# Designing a nanobody against the molybdopterin synthase sulfur carrier subunit

Target, the molybdopterin synthase sulfur carrier subunit from Galdieria: MTTCCEVTILLFASAKEAMKCSRLQLVVSHSTCVRELVNQILPKEYPALTEFLKFSQIALNCEYIDKDSNHLLQQGDEIAIIVPVSGG

Starting nanobody, numbered sequentially along the chain: QVQLQESGGGLVQPGGSLRLSCIASGRTSSNTATGWFRQVPGKERTFVSGINSRSGSTYYVNSVKGRFTISRDRAKNTVYLQMNSLKPEDTAVYYCAALDMERASEYWGQGTQVTVSS

The predicted pose of the binder on its target:
């Protein structure tokens, strides 16, 4: 029985460069929604993403989605942080 | 690698229309999303609209809903942004971007200027 989901955070552009990776694995509780992930969990777990998240668009499993969506995360979900500026 | 070319920008009066095109060349994965972004000088580039290349699902930010329509022509590898009822605040350089989710790679076009002025 799992009370948690493991999700992947995909990083693009300057967020990828700042974090020096393109993928992060993160464990969240099973009732976590997109809004909580973006506004609460990611800034806490990865403070360096905080400023990028302000201006980023989000995609869930390659489908664009609102950052304030109440959509519940599921095991294996991929959340893309689409930063509009390139660092290179 | 992917190369993107925007076109269709110009000067229009408020209430006017423009259609932007983004032609893609080069190899892409099957899991790619295309999006339009815009940038006003001195400000950060912001998302406008996007389309998933596989599903065809579309997305619009609230400020353009009902005025802008994103579409694609798979045969021409082209994504369009139809911009109707243009306002001065739509003035910006518009960029298309292709996001390859499998490779975690992003590709940008050179930008096309849209100016809405009376």
């Amino acid at each position: 029985m799992t009370t948690c989901c493991e999700v992947t955070i995909l990083l693009f552009a300057s967020a990828k460069e700042a974090m020096k990776c393109s993928r992060l694995q993160l464990v969240v509780s099973h009732s976590t929604c997109v809004r909580e992930l973006v506004n609460q969990i990611l800034p806490k777990e990865y403070p360096a993403l905080t400023e990028f998240l302000k201006f980023s668009q989000i995609a869930l499993n390659c489908e664009y989605i609102d950052k304030d969506s109440n959509h519940l995360l599921q095991q294996g979900d991929e959340i893309a942080i689409i930063v509009p500026v390139s660092g290179g | 690698q992917v190369q993107l070319q925007e076109s269709g920008g110009g000067l229009v009066q408020p209430g006017g229309s423009l259609r932007l095109s983004c032609i893609a060349s080069g190899r892409t994965s099957s899991n790619t999303a295309t999006g339009w972004f815009r940038q006003v000088p001195g400000k950060e580039r912001t998302f406008v609209s996007g389309i998933n290349s596989r599903s065809g699902s579309t997305y619009y930010v609230n400020s353009v809903k009902g005025r802008f329509t994103i579409s694609r022509d798979r045969a021409k590898n082209t994504v369009y942004l139809q911009m109707n009822s243009l306002k001065p605040e739509d003035t910006a350089v518009y960029y298309c971007a292709a996001l390859d989710m499998e490779r975690a790679s992003e590709y940008w076009g050179q930008g096309t200027q849209v100016t809405v002025s009376s």

All structures and binding outcomes here are predictions from computed models, not measurements.

## Round 1: Ala104Trp

Ala104, in the binder's CDR3, made a backbone hydrogen bond to target Lys16. Replacing it with tryptophan was predicted to be strongly deleterious, and the starting design was kept. No reliable binding arrangement emerged, perhaps because the rigid indole could not be accommodated.

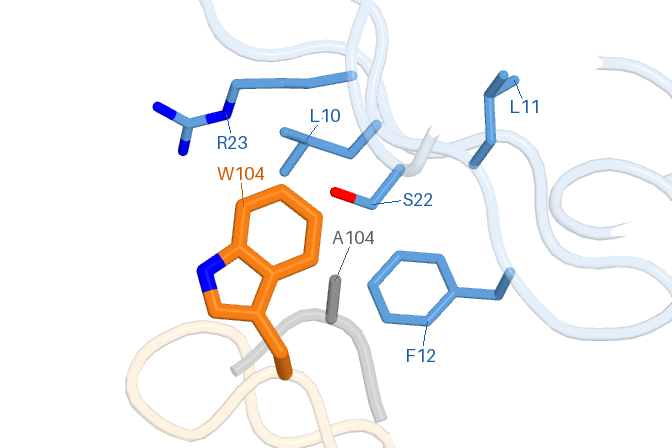
Ala104Trp near target Leu10, Phe12 and Arg23, with the old side chain gray, the new one orange and target residues blue. In every panel, a dashed line is a polar contact in that particular model; the discussion ignores those that don't recur across predictions.

## Round 2: Gly50Ala

Gly50 in CDR2 only grazed target Tyr64. Adding a methyl group was computed to be unfavorable and was not retained. Ala50 packed against Tyr64, but binder Tyr59 lost target Ile65 and Asp66, suggesting that even a small side chain here displaced its neighbors.

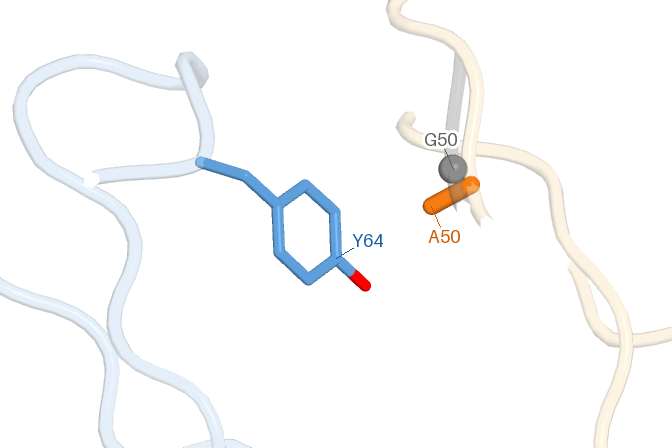
Gly50Ala beside target Tyr64.

## Round 3: Asn31Ile, Met101Arg and Glu106Asp

Asn31 in CDR1 touched target Cys62. In CDR3, Met101 lay against target Leu10, Phe12, Cys62 and Ala80, while Glu106 contacted target Phe12 and Ala13. The combination was expected to hurt badly and was dropped. The complex could not be modeled with confidence. A charged arginine on a nonpolar patch was a plausible cause, though untested alone.

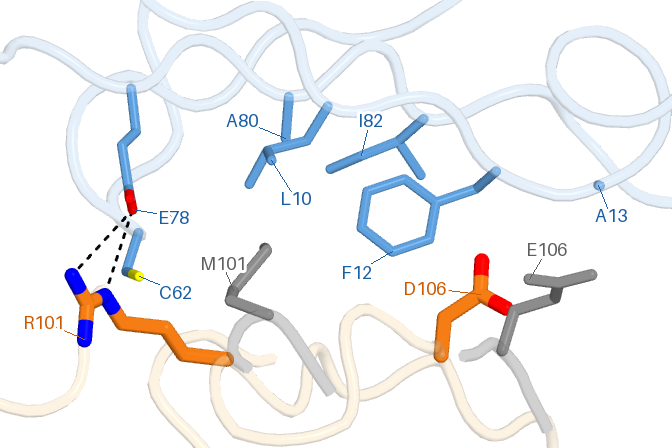
Met101Arg and Glu106Asp with target Leu10, Phe12, Ala13 and Cys62.

## Round 4: Met101Ile

Besides its nonpolar packing, binder Met101 hydrogen-bonded through its backbone to target Arg23. Isoleucine was predicted to be deleterious, so methionine stayed. Ile101 lost that bond and the contact with target Ala80, probably because a shorter, branched chain could not reach as far.

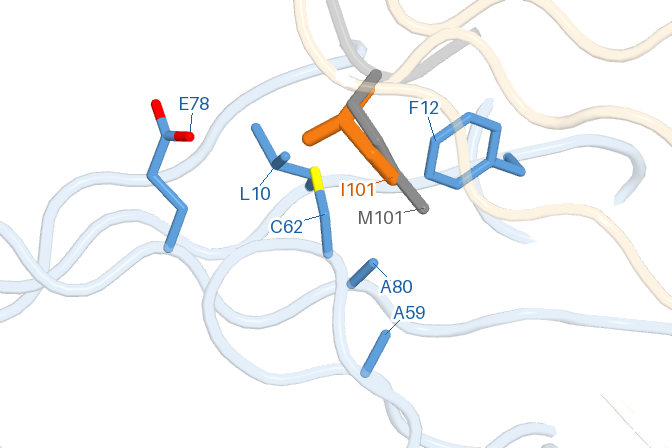
Met101Ile with target Leu10, Phe12, Cys62 and Ala80.

## Round 5: Thr28Ile

Thr28 in CDR1 had no lasting contact with the target. The mutation was predicted to be neutral and was not adopted. Ile28 likewise stayed clear of the interface, leaving its added hydrophobic surface without a partner.

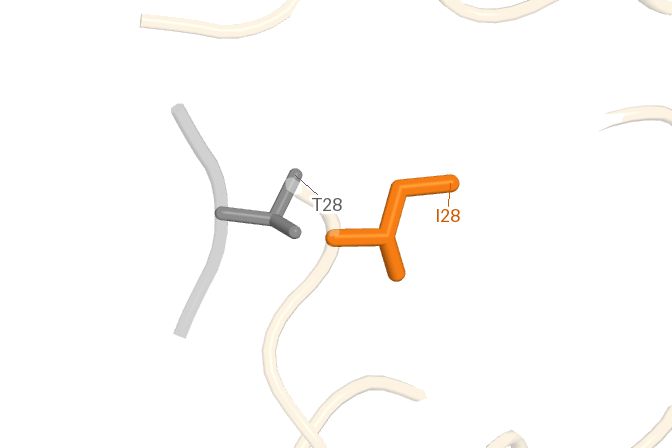
Thr28Ile, with no target residue near enough to draw.

## Round 6: Ala33Pro, Thr34Val and Thr58Ala

In CDR1, Ala33 packed against target Tyr64, and the backbone of Thr34 hydrogen-bonded to it. Thr58 in CDR2 made no persistent target contact. Together the mutations were computed to be favorable, and all three entered the best design so far. Pro33 reached target Cys62 as well as Tyr64, Val34 kept the backbone bond, and Ala58 remained out of contact. Fuller packing at position 33 may have contributed, but the effects could not be separated.

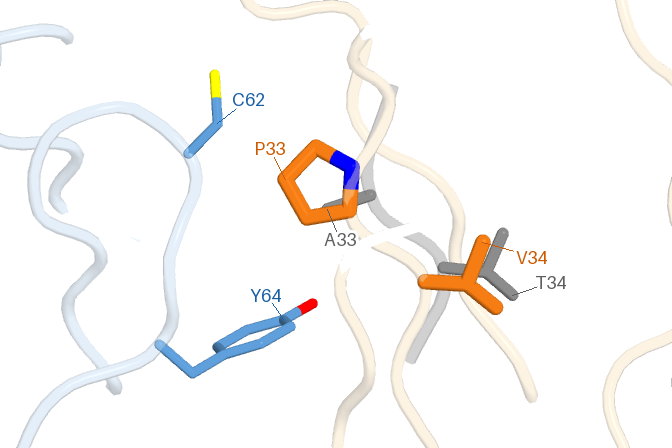
Ala33Pro and Thr34Val beside target Cys62 and Tyr64.

## Round 7: Glu102Gln

Glu102 in CDR3 formed a backbone hydrogen bond to target Arg23. Removing its charge was expected to make little difference, and glutamate remained. Gln102 made the same bond, consistent with an interaction that did not depend on side-chain charge.

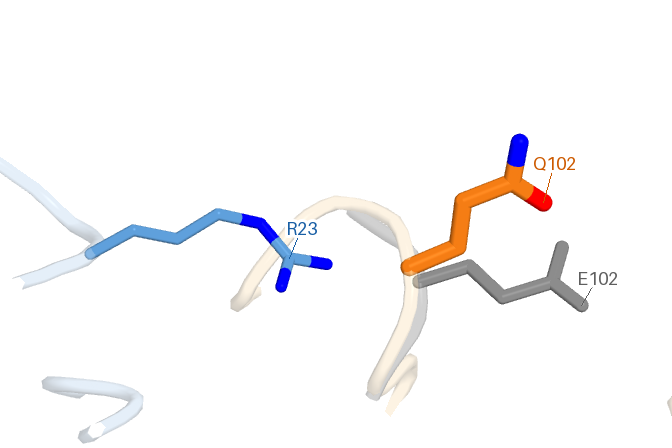
Glu102Gln next to target Arg23.

## Round 8: Asn52Asp, Tyr59Thr and Leu99Met

In CDR2, Asn52 hydrogen-bonded to the backbone of target Cys62 and touched Glu63, while Tyr59 spanned target Gln57, Tyr64, Ile65 and Asp66. Leu99 in CDR3 rested on target Phe12 and Ile82. This set was expected to hurt and was discarded. Asp52 placed a negative charge beside Glu63, which lost its hydrogen bond to binder Ser55. Thr59 contacted only Tyr64, while Met99 kept leucine's partners. Both charge repulsion and lost aromatic packing were plausible costs.

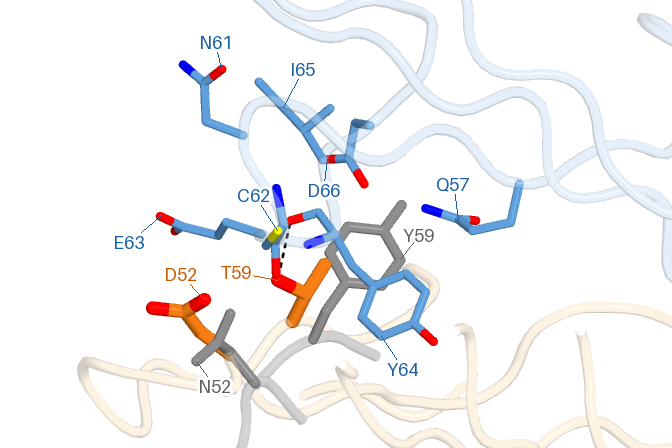
Tyr59Thr and Asn52Asp along target Gln57 and the Cys62–Asp66 loop.

## Round 9: Tyr59Ser

Binder Tyr59, which hydrogen-bonded to target Asp66 in addition to its broad packing, was now changed alone. Serine was computed to be unfavorable, so tyrosine stayed. Like threonine, Ser59 reached only target Tyr64, suggesting that a hydroxyl could not substitute for the ring and its reach.

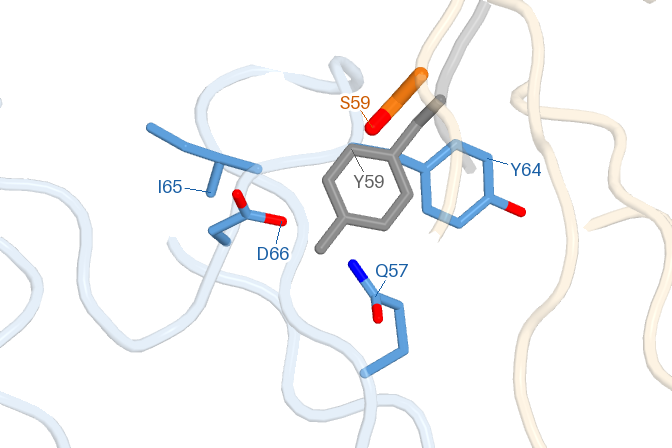
Tyr59Ser with target Gln57, Tyr64, Ile65 and Asp66.

## Round 10: Gly50Leu

Binder Gly50 lay at the edge of contact with target Tyr64. Leucine here was expected to hurt severely and was rejected. No dependable model of the complex resulted. Together with the milder penalty for alanine, this implied little room for any side chain.

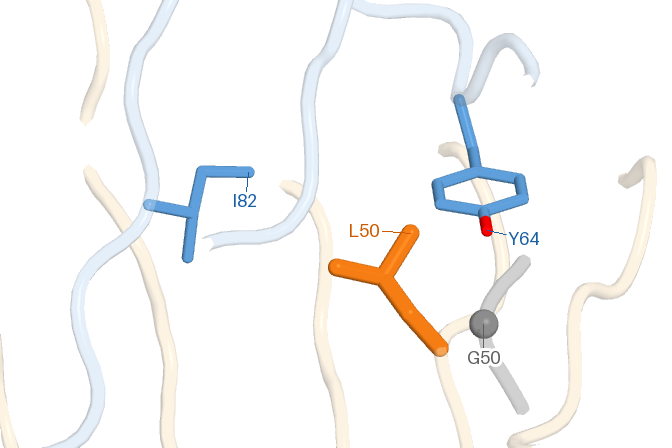
Gly50Leu near target Tyr64 and Ile82.

## Round 11: Ala104Val

Binder Ala104 still offered just its backbone bond to target Lys16. Valine was predicted to be beneficial and joined the best design so far. Val104 preserved the bond and packed against target Leu10, Leu11, Phe12 and Ser22, apparently filling a small, largely hydrophobic hollow. Elsewhere, binder Asn52 gained a hydrogen bond to target Glu63.

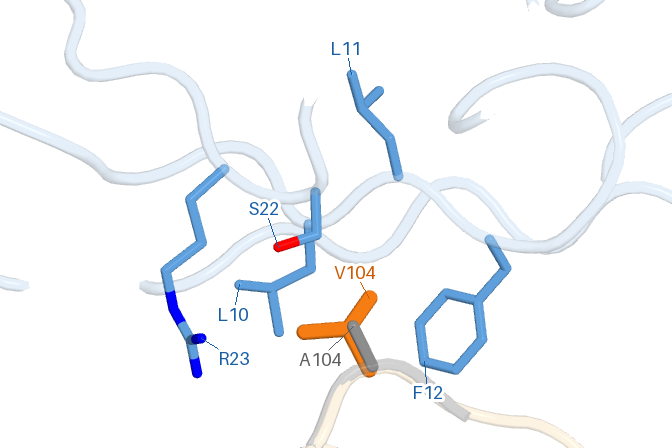
Ala104Val among target Leu10, Leu11, Phe12 and Ser22.

## Round 12: Pro33Tyr, Val34Leu and Ser57Ile

Binder Pro33 touched target Cys62 and Tyr64, Val34 made its backbone bond to Tyr64, and Ser57 in CDR2 just brushed target Glu63. The trio was computed to be highly unfavorable and was set aside. Tyr33 lost Cys62, Leu34 lost the bond, and Ile57 gained nothing. Binder Tyr59 also lost most of its packing, so added bulk in CDR1 may have shifted the interface.

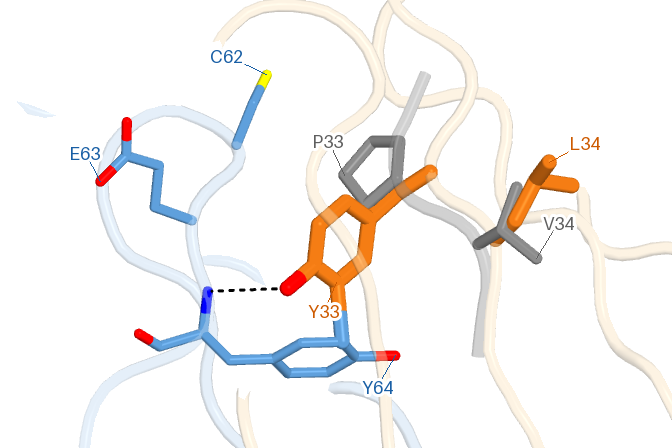
Pro33Tyr and Val34Leu facing target Cys62, Glu63 and Tyr64.

## Round 13: Ser105Trp

Ser105 in CDR3 made only glancing contact with target Phe12 and Lys16. Tryptophan was predicted to be deleterious and was not kept. Its contacts were just as marginal and did not explain the penalty.

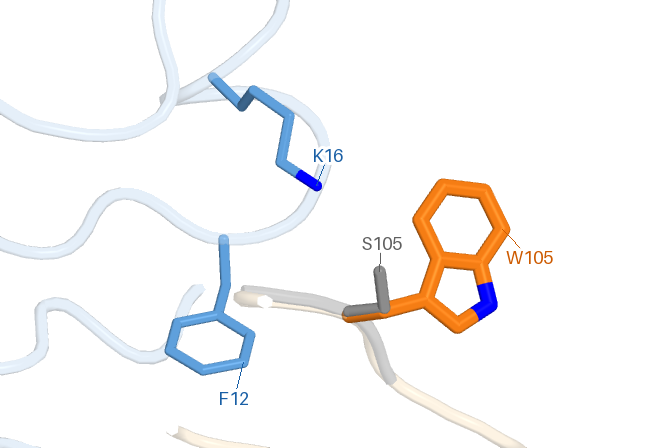
Ser105Trp near target Phe12 and Lys16.

## Round 14: Val104Leu

Binder Val104 nestled against target Leu10, Leu11, Phe12 and Ser22. Although leucine added only one carbon, it was computed to be very unfavorable, and valine stayed. Leu104 traded Leu11 for target Arg23, while the hydrogen bonds from binder Val34 to target Tyr64 and binder Asn52 to target Glu63 disappeared. A poor local fit seemed to disturb distant contacts.

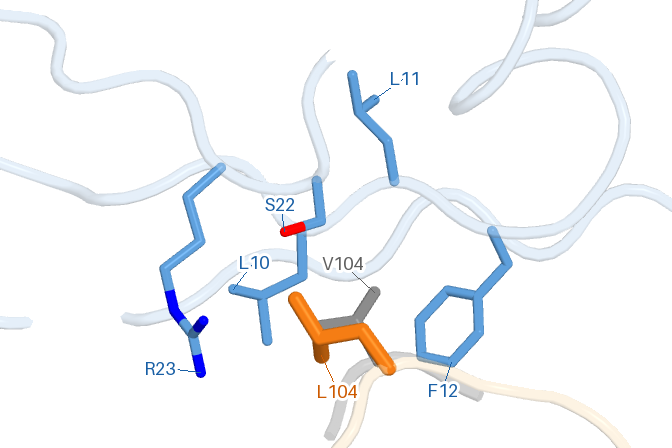
Val104Leu with target Leu10, Leu11, Phe12, Ser22 and Arg23.

## Round 15: Pro33Ile

Binder Pro33 sat against target Cys62 and Tyr64. Isoleucine was expected to help and was carried into the best design so far. Ile33 had the same partners, so the contacts alone did not account for the gain. A snugger hydrophobic fit, or relief from proline's backbone constraint, was possible.

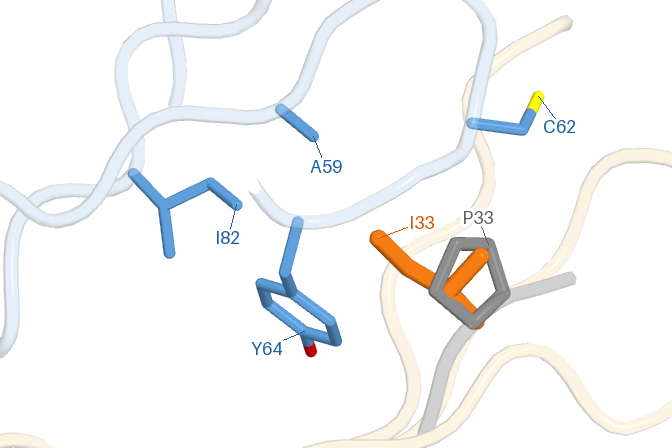
Pro33Ile with target Ala59, Cys62, Tyr64 and Ile82.

## Round 16: Ile33Val, Leu99Lys and Met101Trp

Binder Ile33 packed on target Cys62 and Tyr64, Leu99 on Phe12 and Ile82, and Met101 on Leu10, Phe12, Cys62 and Ala80. The mutations were jointly predicted to be strongly deleterious, and none was retained. Val33 and Lys99 kept their partners, but lysine brought charge onto a nonpolar surface. Trp101 touched more of the target yet left Phe12, and binder Val34 lost its backbone bond. Either the charge or the bulk could have been responsible.

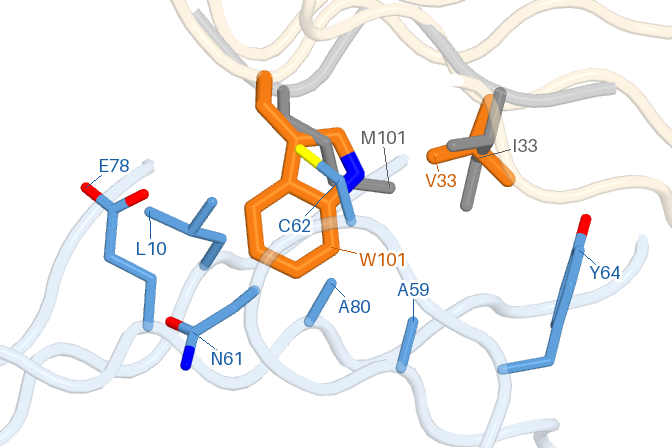
Met101Trp and Ile33Val with target Leu10, Cys62, Tyr64 and Ala80.

## Round 17: Ile33Met, Gly35Asp and Ser105Asn

In CDR1, Ile33 touched target Cys62 and Tyr64, and Gly35 made a backbone hydrogen bond to Tyr64. Binder Ser105 skimmed target Phe12 and Lys16. This combination was expected to hurt considerably and was dropped. Met33 extended to target Ala59 and Glu63, Asp35 hydrogen-bonded to Tyr64, and Asn105 remained peripheral. However, binder Val34 lost its bond to Tyr64 and Asn52 lost Glu63, suggesting crowding along this target loop.

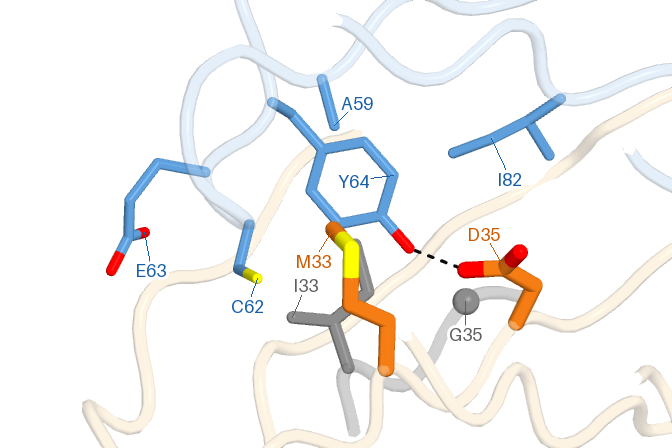
Ile33Met and Gly35Asp with target Ala59, Cys62, Glu63 and Tyr64.

## Round 18: Val104Tyr

Binder Val104 occupied the hollow beside target Leu11 and Phe12. Tyrosine was computed to be unfavorable and was not adopted. Tyr104 lost both residues and hydrogen-bonded to target Arg23, which lost its bonds to the backbones of binder Met101 and Glu102. Since leucine had fared even worse, shape probably mattered as well as size.

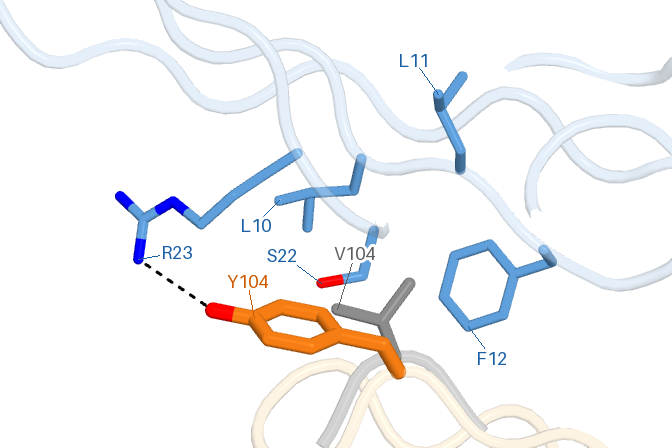
Val104Tyr with target Leu10, Leu11, Phe12, Ser22 and Arg23.

## The final design and what this target wants

The best design overall came from round 15 and carried Ala33Ile, Thr34Val, Thr58Ala and Ala104Val. It was predicted to bind far better than the start, with a confidently modeled interface.

Final sequence: QVQLQESGGGLVQPGGSLRLSCIASGRTSSNTIVGWFRQVPGKERTFVSGINSRSGSAYYVNSVKGRFTISRDRAKNTVYLQMNSLKPEDTAVYYCAALDMERVSEYWGQGTQVTVSS

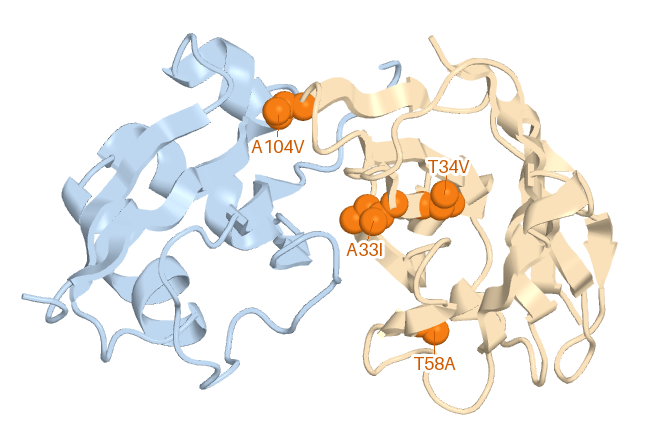
The final complex, with the target pale blue, the binder pale orange and side chains that differ from the start as orange spheres.

On the target's nonpolar strand surface around Leu10, Phe12, Ala80 and Ile82, the predictions favored closely fitted hydrophobic side chains from CDR3: compact valine at 104, flexible methionine at 101 and the original leucine at 99. Backbone hydrogen bonds to target Lys16 and Arg23 accompanied this packing, and binder Phe37 and Arg45 added framework contacts with target Pro84–Ser86.

Along the target's Cys62–Asp66 loop, the predictions favored isoleucine at binder position 33, tyrosine at 59 and glycine at 50. The best design also kept backbone bonds from binder residues 34 and 35 to target Tyr64, and uncharged polar Asn52 and Ser55 beside target Glu63.

The predictions argued against adding a side chain at binder position 50, exceeding valine's size at 104, shrinking Tyr59 or placing tryptophan at 105. Evidence against new charges at 35, 52, 99 and 101 came only from combined mutations and was less certain. Throughout, extra contacts were no guarantee of better predicted binding, especially when they came at the expense of existing ones.